The target is a carboxymuconolactone decarboxylase family protein from Flexivirga.

Target sequence: MTRAGQRVPPGTWRTNGPLAAGFASLAGRVTHTAPPAVFTVLGRGRRTFWGWLGFAATLMPFGSLDRCDGELVILRVALLRGSDYEIAHHERIARRAGLSADQVEQVVGATPESSYFSERQRALIAATDELIADDDLSDGTWTLLHDHLGDRGSVEFLLLAGQYRMLATTLHALRIGPDPTE

Starting binder sequence: MSLKETAYGPENLRAFRGILDALPPDLRALVESSVARMLDAFEAVADEPDDDAFDNPTMAVLLLGALAFLIYEYSDVGFSGKEVERRARAQ

A model of the two together, with the target as the first chain:
Amino acid sequence: MTRAGQRVPPGTWRTNGPLAAGFASLAGRVTHTAPPAVFTVLGRGRRTFWGWLGFAATLMPFGSLDRCDGELVILRVALLRGSDYEIAHHERIARRAGLSADQVEQVVGATPESSYFSERQRALIAATDELIADDDLSDGTWTLLHDHLGDRGSVEFLLLAGQYRMLATTLHALRIGPDPTE
Amino acid sequence: MSLKETAYGPENLRAFRGILDALPPDLRALVESSVARMLDAFEAVADEPDDDAFDNPTMAVLLLGALAFLIYEYSDVGFSGKEVERRARAQ
Repeated sequence: MTRAGQRVPPGTWRTNGPLAAGFASLAGRVTHTAPPAVFTVLGRGRRTFWGWLGFAATLMPFGSLDRCDGELVILRVALLRGSDYEIAHHERIARRAGLSADQVEQVVGATPESSYFSERQRALIAATDELIADDDLSDGTWTLLHDHLGDRGSVEFLLLAGQYRMLATTLHALRIGPDPTE
Repeated sequence: MSLKETAYGPENLRAFRGILDALPPDLRALVESSVARMLDAFEAVADEPDDDAFDNPTMAVLLLGALAFLIYEYSDVGFSGKEVERRARAQ
């Protein structure tokens, strides 16, 4: 059964396997939604789905970036890519990770006001904006980012932003929208 | 070694137990019972050929990671990163 406009129907226990189906069911219970389409559809990828989740986990929660910094980047990528799916999930998570309501409103806006953010947070936003717009960072933006994050943090930032850009593209191409509540 | 035995091995469980211990009791019970059912269902079909499956040690690590990811990135009653780190240090 597909949602209106979805290009690939959600998988089932038989197509996705019991671990992926159970994981999606648990995710629905945790989020108070139907099993999220990101898991029921991408679970059709079988072993690739588990590889993707493992990679995602190495960035959050097991990466070196501050969780607040990570959620700031994720939200900014979601806005810049127009992913209503990811915005719906990550606004709440960012609040729980420590971003204020004002900071969340600003980062999902077109032009965040710099006074709401620390120098570190401004560097993350600027780097995210350039990366998504240009597929690269200018030397100045790179230097500022690297001064805050160091070698490992800068690599992880790029992988995190890239992961969520890839996810936004995938969800859009599959026509996956926000999950219904209850 | 079965996936259930591997997933609950001491190395994997230590990494995940800190997260579980930080959850509200209702969410912890939900996660624990759901994982038990998932593992039981997987064991019931474990003899089926599956060229798309990882071996059990690999799957245990990926499953643990996926559950941690789910808790941190999807939990409606989850904690901030600072709160989770505070609770983990208290363990």

All structures and outcomes described here are computed predictions, and none has been tested experimentally.

## Position 38

M38N lowered predicted affinity sharply. From helix 3 of the binder, Met38 had lain against the target's Leu19, Gly22 and Phe23, whereas asparagine reached only Leu19. A short amide was probably a poor cover for this nonpolar surface. The starting design remained the running best.

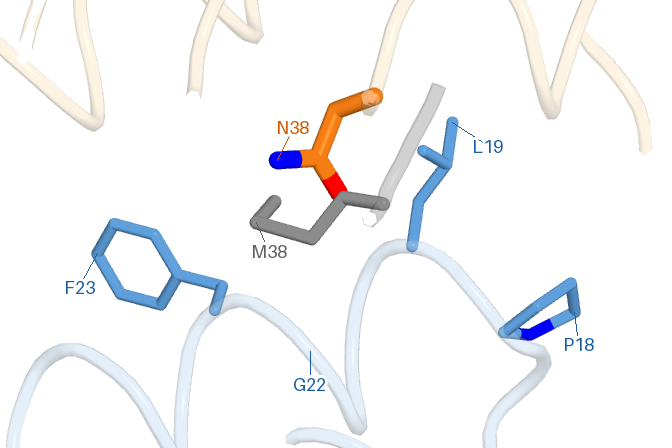
M38N near target Pro18, Leu19, Gly22 and Phe23, with the old side chain in gray, the new one in orange and target residues in blue. Each close-up shows one of several predicted models, with close polar atoms joined by dashes; the text follows the consensus of the predictions, so the two can differ.

## Position 70

L70N ranked far lower and was dropped. Leu70, on binder helix 4, had nestled against the target's Phe23, Leu26 and Ala27. The variant could not be placed reliably on the target, perhaps because an amide buried there would lack hydrogen-bonding partners.

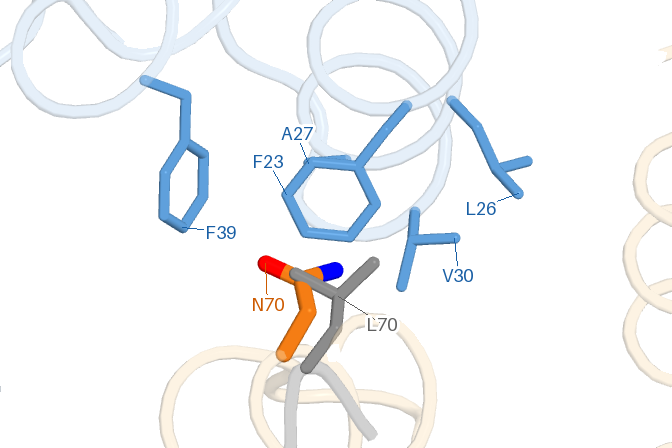
L70N with target Phe23, Leu26, Ala27, Val30 and Phe39.

## Position 59

M59E was predicted to be strongly deleterious and was not kept. Both side chains touched the target's Trp50 from binder helix 4, so no lost contact explained the result. The likely cost was stripping water from a carboxylate to set it against the indole ring.

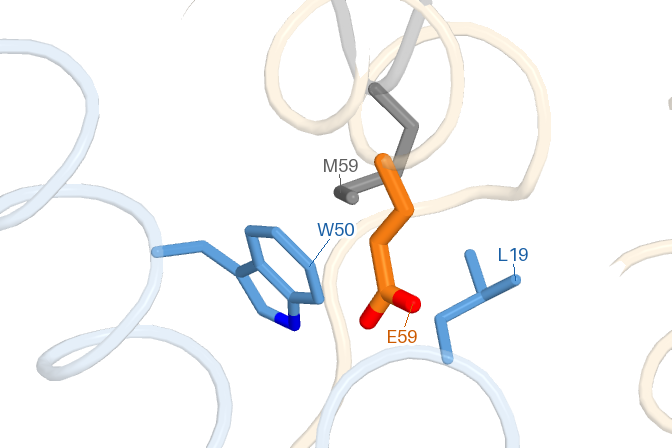
M59E beside target Leu19 and Trp50.

## Position 42

F42D came out ahead in the prediction and became the running best. Phe42, on binder helix 3, had covered the target's Pro18 and Leu19, while aspartate touched only Leu19. Binder Ala41 took over at Pro18 and Phe69 reached target Phe39, although Val45 left target Trp13. The smaller residue may have let the helices settle differently, but the contacts gave no clear reason for the gain.

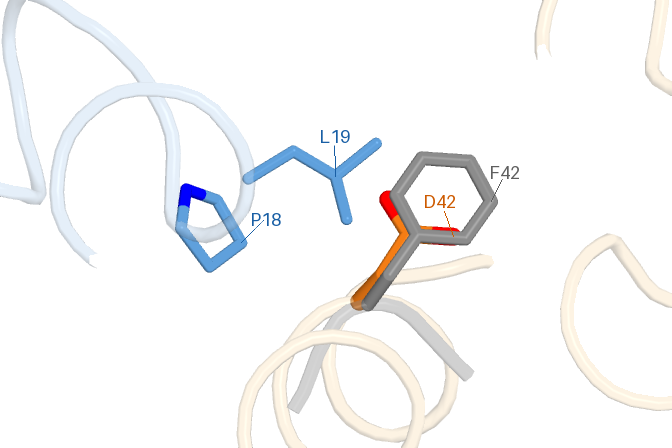
F42D beside target Pro18 and Leu19.

## Positions 54 and 70

F54M+L70F was a much poorer predicted binder than the running best and was discarded. In the binder loop before helix 4, Met54 kept the contact with target Arg47 and added Trp50. Phe70 still met target Phe23 and Ala27 but exchanged Leu26 for Val30. The ring may have fitted the leucine's site badly, though the two mutations could not be judged separately.

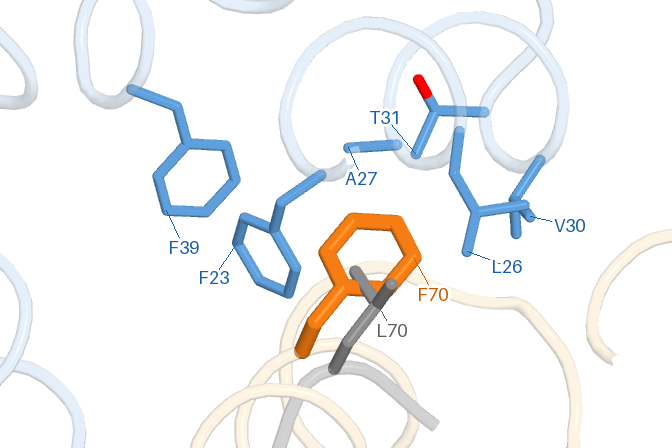
L70F among target Phe23, Leu26, Ala27, Val30, Thr31 and Phe39.

## Tyrosine at 54

With F54Y, predicted affinity fell, and the binder kept Phe54. Tyrosine rested on the target's Arg47 as phenylalanine had, and added a hydrogen bond to its backbone. That bond may not have repaid the cost of desolvating the hydroxyl. Elsewhere, binder Phe69 and Glu85 lost touch with target Phe39 and Phe62, respectively.

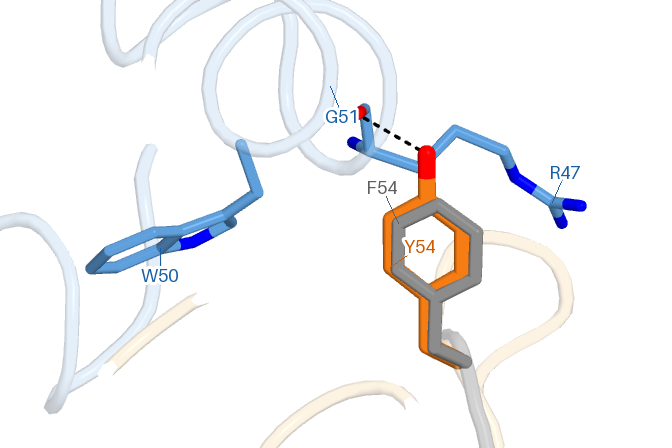
F54Y with target Arg47, Trp50 and Gly51.

## Glycine at 54

F54G came out far behind in the prediction and was set aside. Glycine made no lasting contact in place of the ring on target Arg47, and the salt bridge from binder Asp50 to target Arg46 also disappeared. Removing the side chain probably both cost packing and loosened the loop.

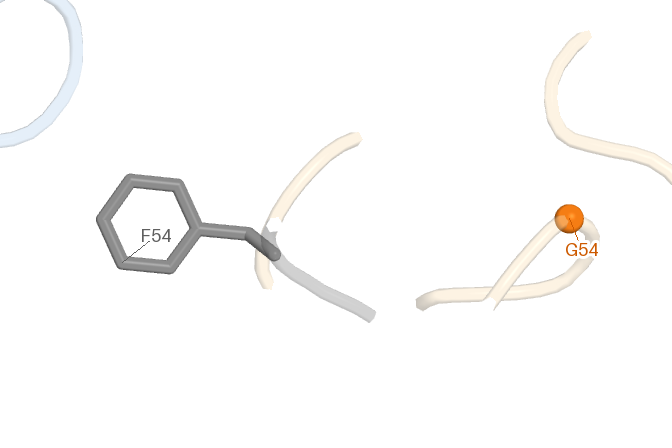
F54G, with the old binder superimposed on the new pose and no target residue near enough to draw.

## Positions 39 and 62

L39V+L62T ranked far below the running best and went no further. Binder Leu39 had only grazed target Leu19, while Leu62, on helix 4, had leaned on target Trp50. The variant had no dependable binding pose. Both replacements are smaller and beta-branched, so either could have weakened the helices or their packing.

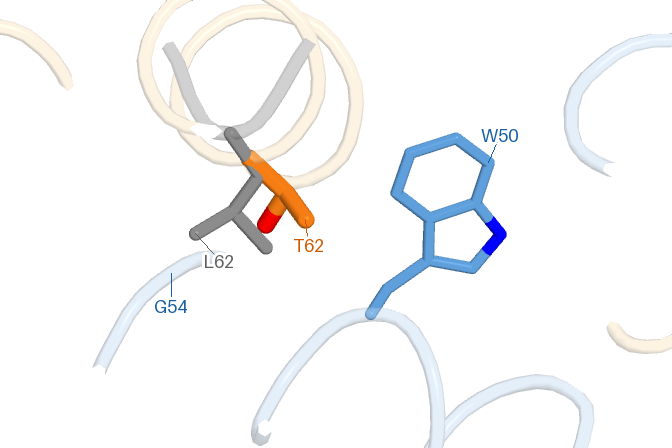
L62T near target Trp50 and Gly54.

## Positions 37 and 73

R37D+E73P was predicted to be neutral, leaving the running best unchanged. Binder Arg37 had sat near the like-charged target Arg29, and binder Glu73 near target Glu71 while touching Met60. Asp37 made no persistent contact. Pro73 met target Ile93 and formed backbone hydrogen bonds to Arg67 and Arg96, while binder Tyr72 lost its own bond to Arg67. Relief of repulsion may have been offset by such losses.

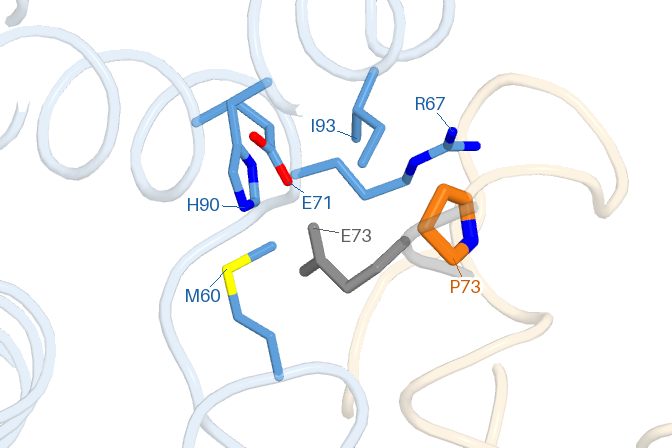
E73P with target Met60, Arg67, Glu71, His90 and Ile93.

## Positions 52 and 62

Predicted affinity dropped steeply with D52E+L62F, and neither mutation was retained. In the binder loop, Asp52 had touched target Arg46 and formed a salt bridge with Arg47, but the longer glutamate kept only Arg46. Phe62 spread from target Trp50 onto Gly51 and Gly54. The lost ion pair, crowding by the ring, or both could have been responsible.

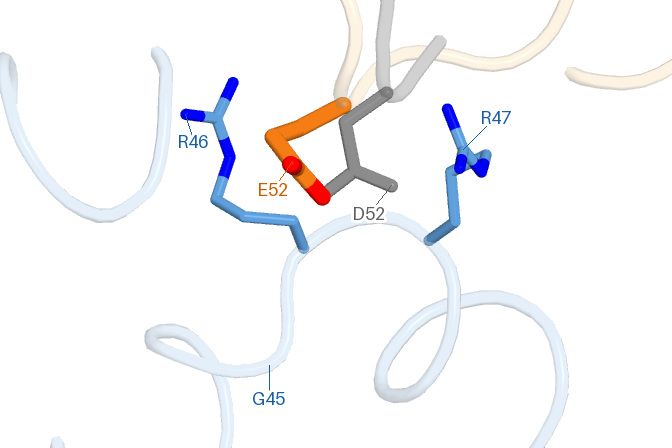
D52E beside target Gly45, Arg46 and Arg47.

## Positions 41 and 62

A41L+L62I was a poorer predicted binder and was not carried forward. Binder Ala41 had touched target Trp13 and Pro18, whereas leucine met only Pro18, with binder Val45 returning to Trp13. Ile62 stayed on target Trp50. Since both sites remained hydrophobic, shape was the likelier problem, though it was unclear at which one.

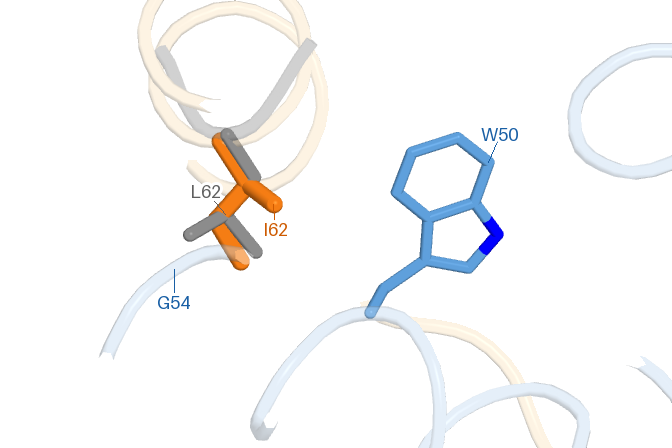
L62I near target Trp50 and Gly54.

## Positions 66 and 72

A66L+Y72R ranked much lower and was rejected. On binder helix 4, Ala66 had fitted against target Phe23, Trp50 and Leu53, and leucine traded Trp50 for Pro61. Tyr72 had lain along target Met60, Pro61 and Arg67. Arginine gave up that packing and brought a positive charge close to Arg67, despite forming a backbone hydrogen bond to target Arg96. The whole binder shifted, plausibly through crowding, repulsion or both.

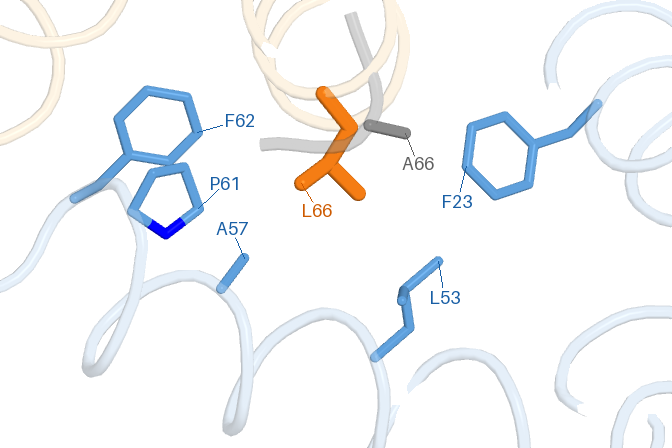
A66L with target Phe23, Leu53, Ala57, Pro61 and Phe62, the old binder superimposed on the new pose.

## Position 85

E85V raised predicted affinity and joined F42D in the running best. Both residues, on binder helix 5, touched Phe62 in a target loop, but valine presumably suited the aromatic ring better than a charged side chain did. Nearby, binder Val84 moved from target Pro61 to Phe62, and binder Phe79 came onto Pro61.

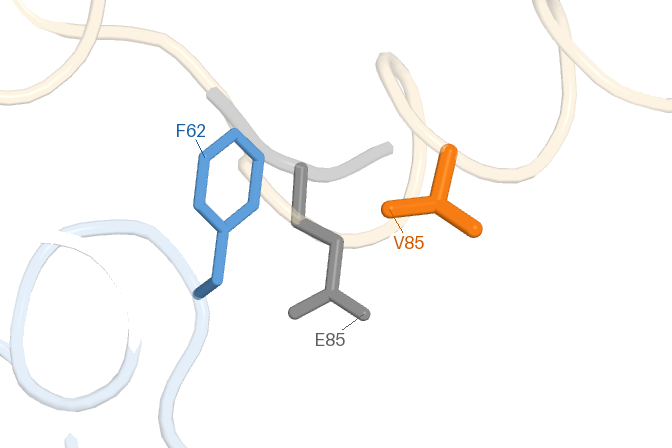
E85V beside target Phe62, with the old binder superimposed on the new pose.

## Positions 15 and 78

A15F+G78D was predicted to be beneficial, and both mutations entered the running best. Ala15, on binder helix 2, had made no regular contact, while phenylalanine reached the target's Phe62. In a binder loop, Asp78 only skimmed target Arg67, as glycine had. The new aromatic contact was a plausible cause, but aspartate could also have helped through attraction to the arginine, and neither was tried alone.

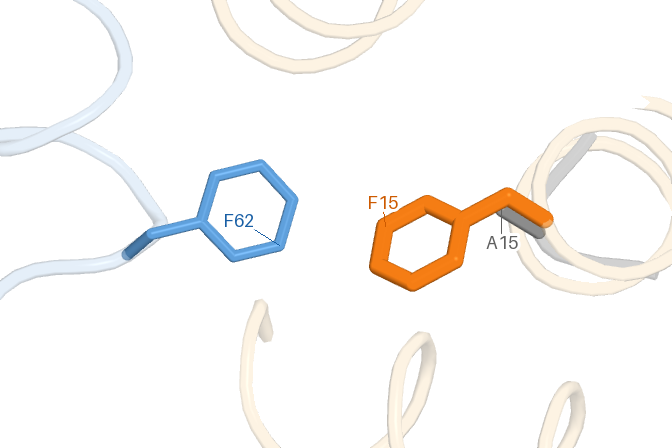
A15F beside target Phe62.

## Methionine at 42

D42M came out behind in the prediction, so Asp42 stayed. Methionine touched target Leu19 just as aspartate had, while binder Leu3 lost its contact there and Ala53 gained a backbone hydrogen bond to target Arg47. With both phenylalanine and methionine ranking below aspartate, this position seemed to prefer a small or polar residue.

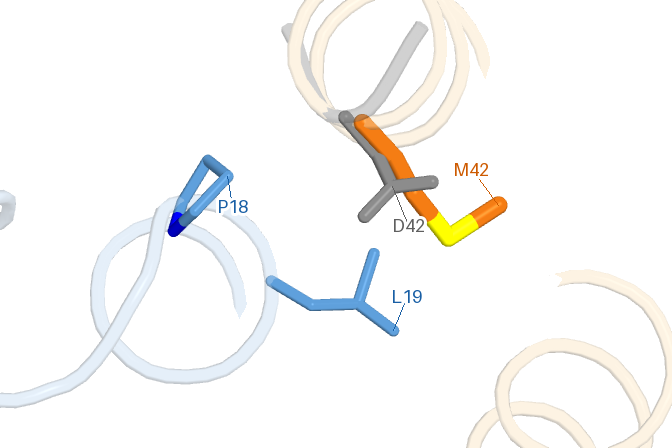
D42M near target Pro18 and Leu19.

## Positions 38 and 51

M38H+D51W produced a large fall in predicted affinity and was dropped. His38 kept target Leu19 and Gly22 but lost Phe23, and binder Leu3, Asp42 and Met59 all came away from Leu19. In the binder loop, Trp51 preserved the backbone hydrogen bond to target Arg47 but removed a negative charge near it. Losing Phe23 echoed M38N, although tryptophan may have shared the blame.

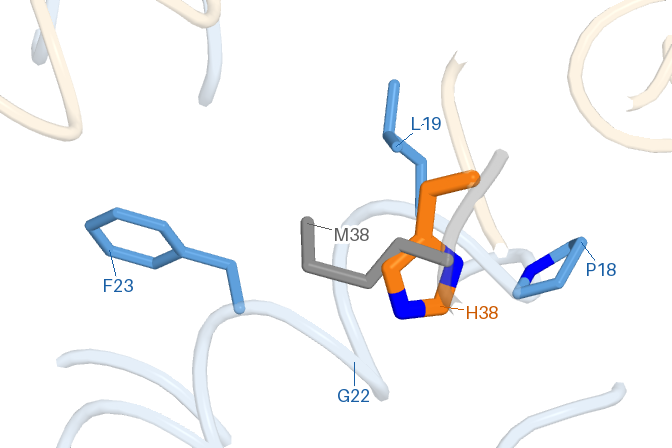
M38H with target Pro18, Leu19, Gly22 and Phe23.

## The final design

The best design overall carried A15F+F42D+G78D+E85V and was a far better predicted binder than the start, with a confidently modelled interface.

Final binder sequence: MSLKETAYGPENLRFFRGILDALPPDLRALVESSVARMLDADEAVADEPDDDAFDNPTMAVLLLGALAFLIYEYSDVDFSGKEVVRRARAQ

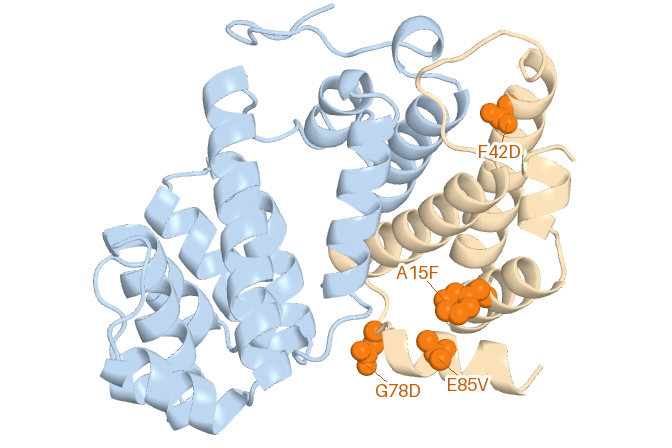
The final complex, with the target in pale blue, the binder in pale orange and side chains that differ from the start as orange spheres.

The predictions favored a closely fitted hydrophobic face over the target's Leu19, Phe23, Leu26 and Trp50. Binder Met38, Met59 and Leu70 carried much of it, and a polar replacement at any of them was very costly. Leu62 and Ala66 also appeared worth keeping, as did Tyr72 along target Met60, Pro61 and Arg67, though these were changed only in pairs.

At the target's Arg46 and Arg47, the predictions favored Phe54 over tyrosine or glycine, in a binder loop where Asp50 and Asp52 supplied salt bridges. Around target Phe62, they favored nonpolar side chains: valine at binder position 85 and probably phenylalanine at 15, which arrived together with Asp78. Position 42 did best with a small aspartate.

The changes to avoid, by these predictions, were polar groups in the hydrophobic face, large hydrophobes at 42 and, less certainly, extra bulk at 62, 66 or 70 and a positive charge next to target Arg67.